Designing an antibody Fv against Chitinophaga YjbR

The target was the YjbR protein from Chitinophaga, or possibly one domain of it: MNLDAYTYLQQVRAIALALPGVTEAPCHGTPGFWVHKKLLGRIKEDGETLAIRTQEREKWMEAAPDIFFITDHYQNYPMMLIHLAKVDQKDLAGLFLAAWKERAPKKLQQAYEEPAKKQKKS

The starting design was an antibody Fv: VH: DVQLVESGGGLVQPGGSRKLSCSASGFSISSSLLHWVRQAPEKGLEWVAYISPASVYIYYADTVKGRFTISRDDPKNTLFLQMTSLRSEDTAMYYCVRFYVSSSEEVEIFWGQGTTLTVSS VL: DIVMTQATSSVPVTPGESVSISCRSSKSLLDFEGNNYLYWFLQRPGQSPQLLIYRASNRASGVPDRFSGSGSGTAFTLTISRLEAEDVGVYYCMQSYDAQWTFGAGTKLELK

Folding the sequences together gives this model.
């Protein structure tokens, strides 16, 4: 069975939109996920590939090159491509969290960490 | 062979309605970004409407908002443009356009032959 | 709205010459991924538009290597080397930086 682009979109939405201040808006006609006007990632035109901002792509590509890759175009940009049909949802969540920590305003990040500190361990 | 074939044009009076169809063959439209683009006689190209895969995003040119509705029927491999409240300015050749990008970043933009809509008394 | 400007509406040409067509955008078409969302089409007389160049500088499949695109940001050029008679028609630039496409007004190449 071929890809269900809507299912992949819903999986990405569930992860990305759970992060504080993240919104969905089109990026060149396909779903983009933004924090304070900075792109974290976008679903590519095939509906199956996610482009995500990362500073650690060599680690991911070495560990699972059948999932994490680049094209020549991205050689000099801090981006990585992900096959959404194959990626572990925990890994995807970690990648979005790392992108968010890089791109989100400092005050927004403090609010994320402070609710965890203030949370009662009842 | 990849084909896009538009139909449904013809002569319509001002204020009338018309539904254009675009039948695709040789590929599935389900992963395609689909557009309508029109060209008035002896004029340039004017983008009309866009619909994304799964109909998640739909956009219209300001000149057609509220009057035109784009839709897709992926099981039937068909794109539609429902037009109402037609005006003489809507007279044009209407093209169905497929925008596709492969995983290797190759772009394909394929245009149908077009169907002519004439809005005249 | 991103406005696409092709300042020249018509260029008389002779087969064998090299011709350049300019396009400017009111906003940078270069994104964070390093793509310039600029496309060139040729519409030959009586035909539908045909994609020549995508993402500013990439030839579409089947397009002869005498066609090349260059530029970045807000200024782009299509160059046709060793022009052939079949290259006459109207050349349009288009942006897809926004979901809503916009086209330049076109530049017509005509045989002298």

Residues are numbered sequentially along each chain, not by an antibody convention. All structures and binding effects here were computed, and none was tested experimentally.

At the start, VH CDR2 lay against target Y6, L9 and the stretch from E24 to P31. VH L33, F99 and V101 gathered around target E45, while VH E105 paired with target K44. VL CDR1 reached target H28, L39, R42 and the region around H73. Each step modified the best design so far, called the working design.

Step 1. VH S31N + VL N35D was expected to leave the complex about as stable as before. VH N31, like the serine, only grazed target E45 and D46, and VL D35 kept the asparagine's hydrogen bond to target H73. Neither substitution was kept.

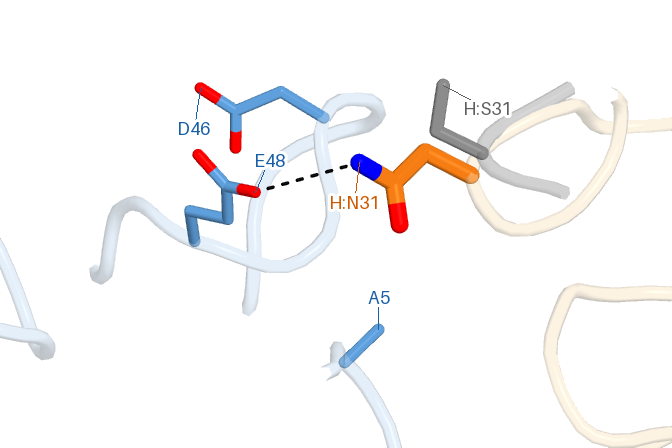
VH S31N is shown near target A5, D46 and E48, with the old side chain gray, the new one orange and the target's residues blue. Here and below, any dashes link polar atoms that lie close in one sampled model; some don't hold up in repeat predictions, and the text doesn't count them.

Step 2. VL E33R was predicted to weaken binding greatly. The glutamate had formed a salt bridge with target R42 and contacted H73, Y74 and M79. The variant could not be placed reliably, so repulsion from R42 was only a plausible explanation. It was discarded.

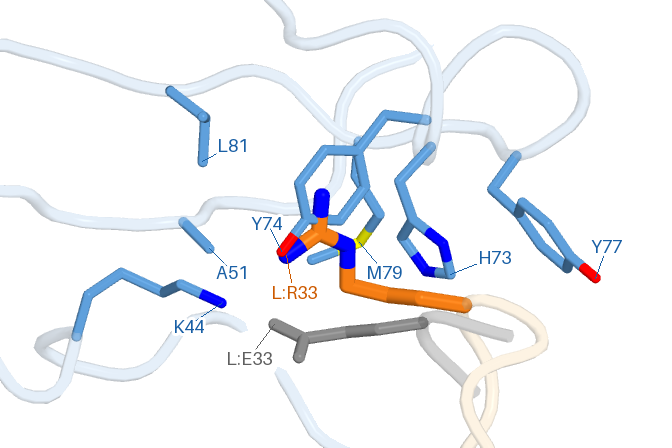
VL E33R is laid onto the earlier pose, near target K44, H73, Y74, Y77 and M79.

Step 3. Our model estimated that VL Y37F made little difference to binding. Either ring rested against target H28, suggesting that the hydroxyl contributed little. The tyrosine stayed.

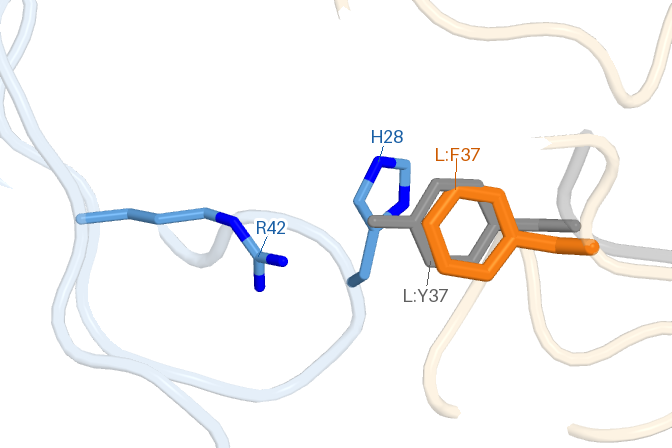
VL Y37F is shown with target H28 and R42.

Step 4. The VH S31N + A54G variant was predicted to gain affinity. VH N31 now settled against target D46. Glycine largely gave up the alanine's contact with target Y6, which VH V56 picked up. Removing the methyl may have let the loop sit closer to that helix, though neither substitution was tried alone. Both entered the working design.

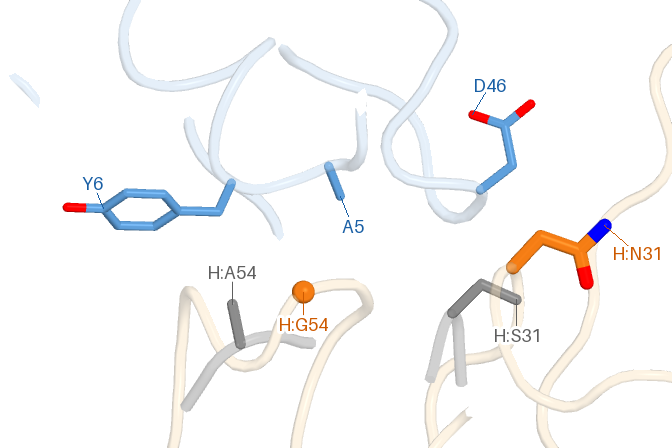
VH S31N + A54G is shown with target A5, Y6 and D46.

Step 5. Modelled engagement of the target intensified with VH S52F. The serine had made no lasting contact, whereas the phenyl ring reached target T30, P31, E45 and G47. It probably filled empty space between two target loops, burying more surface. F52 was carried forward.

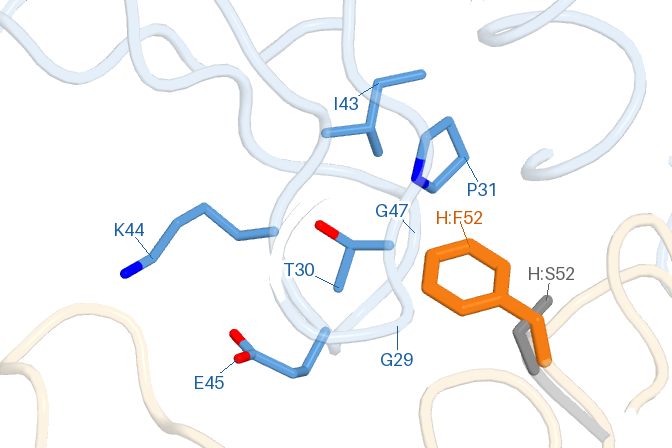
VH S52F is shown among target T30, P31, I43, E45 and G47.

Step 6. VH Y57H was expected to weaken the complex severely. Histidine preserved the hydrogen bond to target E24 and the contact with P31, but lost P26 and T30, and several contacts elsewhere lapsed. The larger tyrosine ring apparently mattered beyond its hydrogen bond, and it was retained.

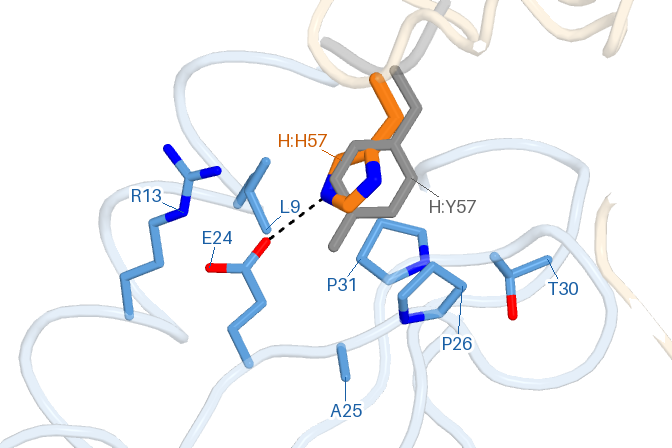
VH Y57H is shown with target E24, P26, T30 and P31.

Step 7. VH G54N sharply weakened predicted binding. Asparagine restored contact with target Y6, but VH S30 lost its backbone hydrogen bond to target N2, and VH N31 and L33 lost their contacts with target D46 and E45. As in step 4, a side chain here seemed to hold neighboring residues off the target. Glycine stayed.

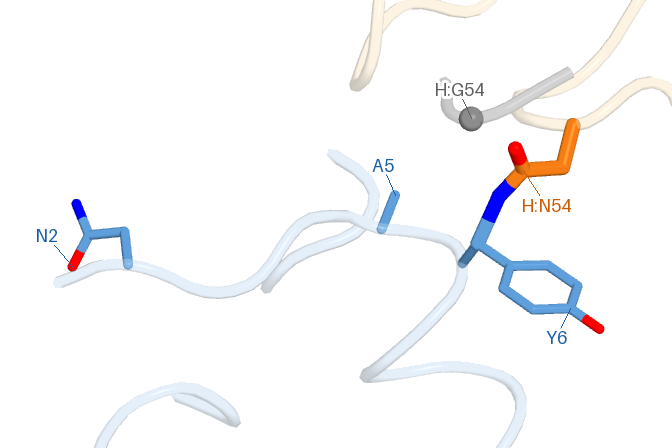
VH G54N is shown with target N2, A5 and Y6.

Step 8. Our model estimated that VH S104K left binding essentially unchanged. Serine and lysine both merely brushed target T71, so the added charge apparently found no partner. It was not adopted.

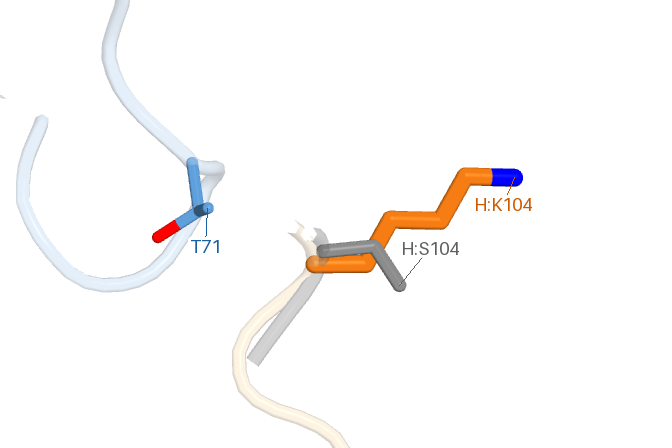
VH S104K is shown beside target T71.

Step 9. The VH V101R variant was predicted to lose affinity. Valine had rested against target E45. Arginine made a salt bridge to that residue but also brought its positive charge close to target K44, and contacts with target Y74 and H28 were lost elsewhere. Repulsion and bulk probably outweighed the new ion pair, so valine remained.

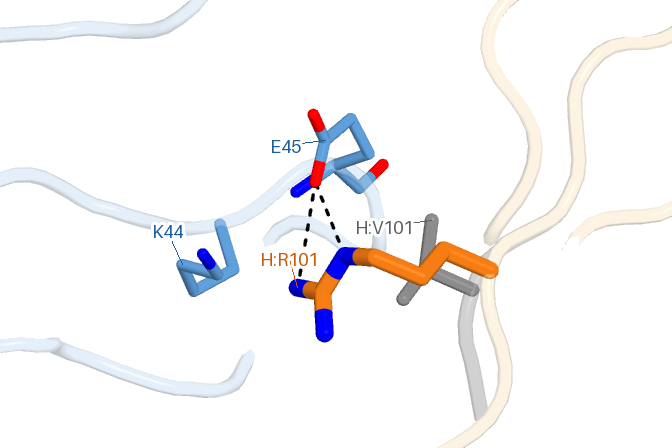
VH V101R is shown with target K44 and E45.

Step 10. Computed engagement waned with VH L33W + VL Y97R. Tryptophan added target G29 to the leucine's contact with E45. Arginine kept both the tyrosine's backbone hydrogen bond and its contact with target H28. These contacts did not explain the decline, and the pair was dropped.

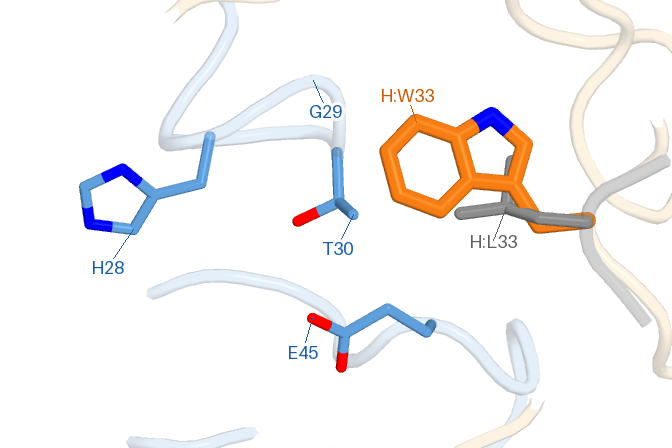
VH L33W is shown with target H28, G29, T30 and E45.

Step 11. VH P53Y + V56Y + E105L + VL Y37N was expected to destabilize the complex greatly. The original residues had touched target D46 and G47, Y6 and L9, K44 and its surroundings, and H28, respectively. The variant yielded no trustworthy structure. Crowding by two tyrosines or loss of the K44 salt bridge could have contributed, but the causes could not be separated. All four were discarded.

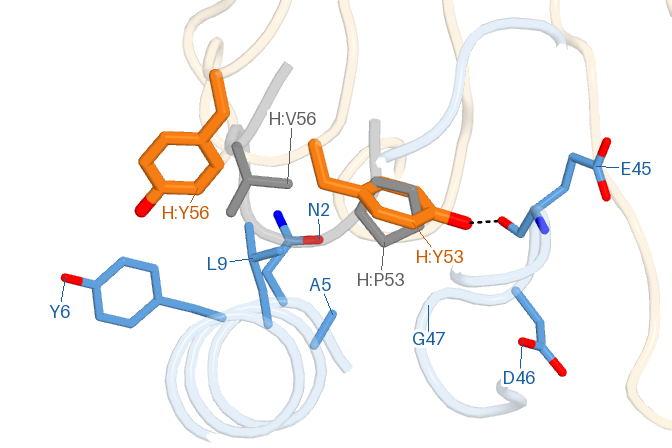
VH P53Y + V56Y is shown with target Y6, L9, D46 and G47.

Step 12. VH P53I + VL S96D weakened predicted binding. Isoleucine kept the proline's contact with target D46 but lost G47, while nearby VH residues let go of target N2, D46 and E45. The aspartate lost the serine's faint contact with target H28. Proline may have held its loop in a useful shape, although its effect was not isolated. Neither substitution was kept.

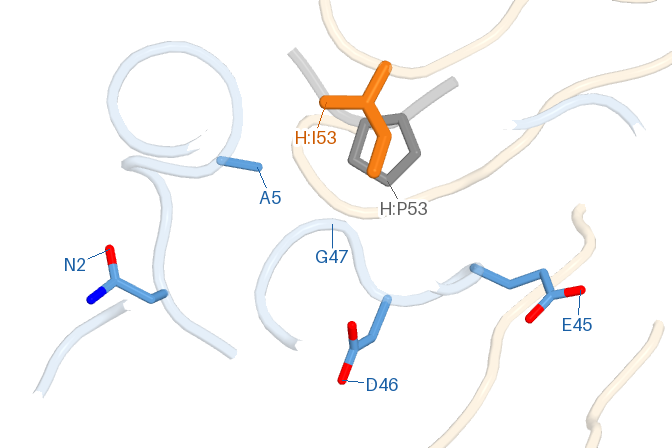
VH P53I is shown with target N2, E45, D46 and G47.

Step 13. Our model estimated that VH S103L boosted binding. Serine had only skimmed target F69 and T71. Leucine nestled against target K44, T49 and F69, and its backbone hydrogen-bonded to T71. VH E105 shifted from target T71 and Y74 toward H73, and VH N31 gained a hydrogen bond to the target D46 backbone. Burying leucine between an aromatic ring and a lysine's carbon chain probably helped, and L103 joined the working design.

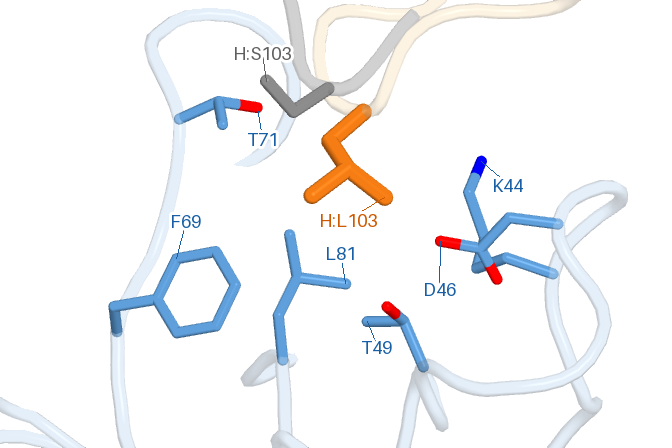
VH S103L is shown with target K44, T49, F69 and T71, with the old binder laid onto the new pose.

Step 14. The VH L103E variant was predicted to lose affinity. Glutamate gave up the leucine's contacts, stayed only loosely near target F69, T71 and H83, and formed no salt bridge with K44. With serine also inferior, the site appeared to prefer a nonpolar side chain. Leucine stayed.

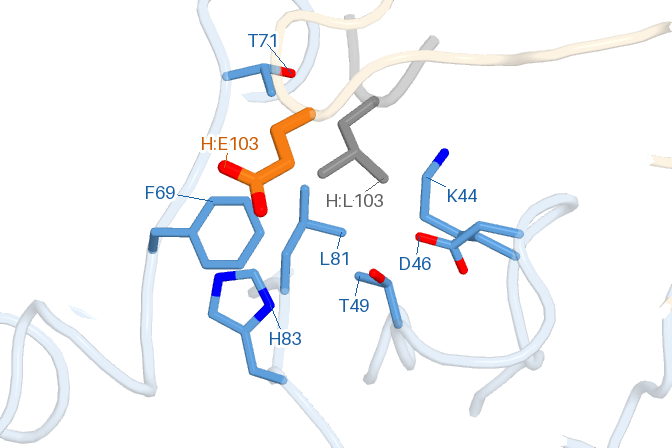
VH L103E is shown with target K44, T49, F69, T71 and H83.

Step 15. Modelled engagement intensified with VH S30R + S104A + VL E33M + N35D. Where serine no longer made steady contact, VH R30 hydrogen-bonded to target N2 and formed a salt bridge with D4. VH A104 remained peripheral. VL E33 had already lost its salt bridge to target R42, which may explain why a neutral replacement was tolerated. Methionine gave up a hydrogen bond to target H73, kept the contacts with Y77 and added Y74. VL D35 bonded to H73, from which the asparagine had drifted. All four were carried forward, with none individually credited.

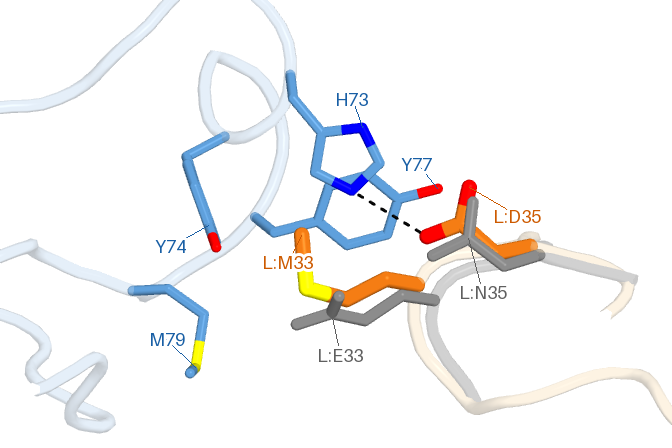
VL E33M + N35D is shown with target H73, Y74, Y77 and M79.

Step 16. VH L33K was expected to leave the complex's stability about the same. Leucine now only grazed target G29 and E45, and lysine did little more, forming no salt bridge. VL D31 lost its hydrogen bond to target H28 without evident cost. Leucine was retained.

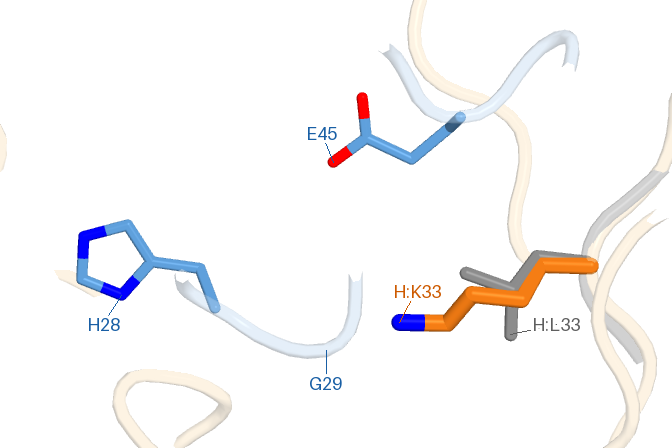
VH L33K is shown with target H28, G29 and E45.

Step 17. VH F52Q + A104H weakened predicted binding. Glutamine hydrogen-bonded to the target G29 backbone and still touched T30, but lost P31, I43, E45 and G47. Histidine made firmer contact with target T71 than alanine had. Given step 5, losing the phenyl ring was the likelier cause, though this was not isolated. The pair was dropped.

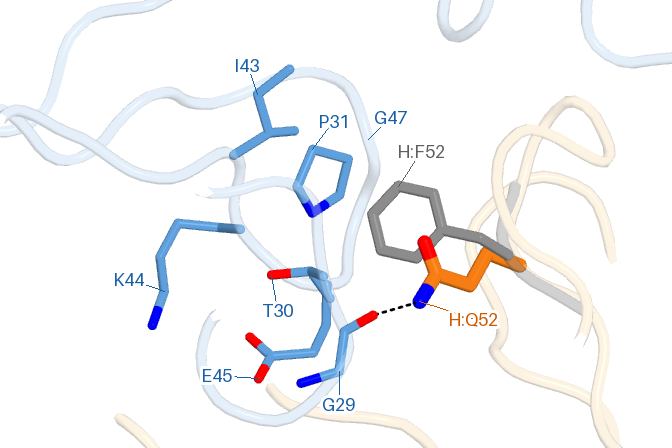
VH F52Q is shown with target G29, T30, P31, I43, E45 and G47.

The best design came from step 15 and carried VH S30R + S31N + S52F + A54G + S103L + S104A + VL E33M + N35D. It had a confidently modelled interface and was predicted to bind far better than the start: VH: DVQLVESGGGLVQPGGSRKLSCSASGFSIRNSLLHWVRQAPEKGLEWVAYIFPGSVYIYYADTVKGRFTISRDDPKNTLFLQMTSLRSEDTAMYYCVRFYVSLAEEVEIFWGQGTTLTVSS VL: DIVMTQATSSVPVTPGESVSISCRSSKSLLDFMGDNYLYWFLQRPGQSPQLLIYRASNRASGVPDRFSGSGSGTAFTLTISRLEAEDVGVYYCMQSYDAQWTFGAGTKLELK

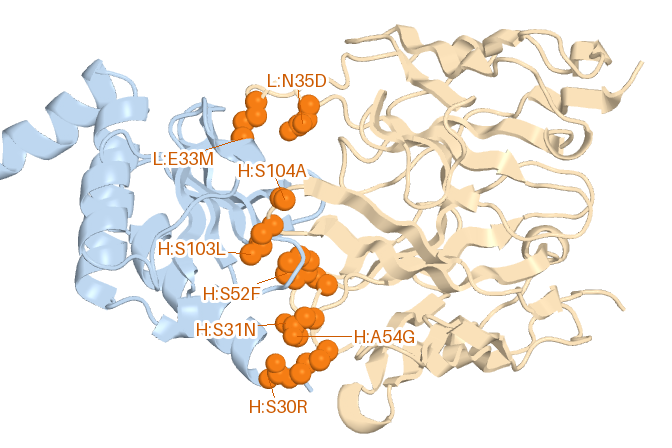
The final complex is shown with the target pale blue, the binder pale orange and side chains that differ from the start as orange spheres.

Against this target, the predictions favored well-fitted aromatic and nonpolar side chains: phenylalanine at VH 52 between the target's P31 and E45 loops, tyrosine at VH 57 over target P26 and P31, and leucine at VH 103 against target K44, T49 and F69. They also favored glycine at VH 54 and a compact valine at VH 101, while either tyrosine or phenylalanine served at VL 37 against target H28. Support was less direct for VH R30 at target N2 and D4, VH N31 and P53 at target D46, VH E105 at target R42 and K44, and VL M33 and D35 around target H73 to Y77. The predictions argued against arginine near target R42 or K44, added bulk at VH 54, and polar replacements at VH 57, 103 and probably 52. A new hydrogen bond or salt bridge did not appear to compensate when it came with lost packing or a neighboring like charge.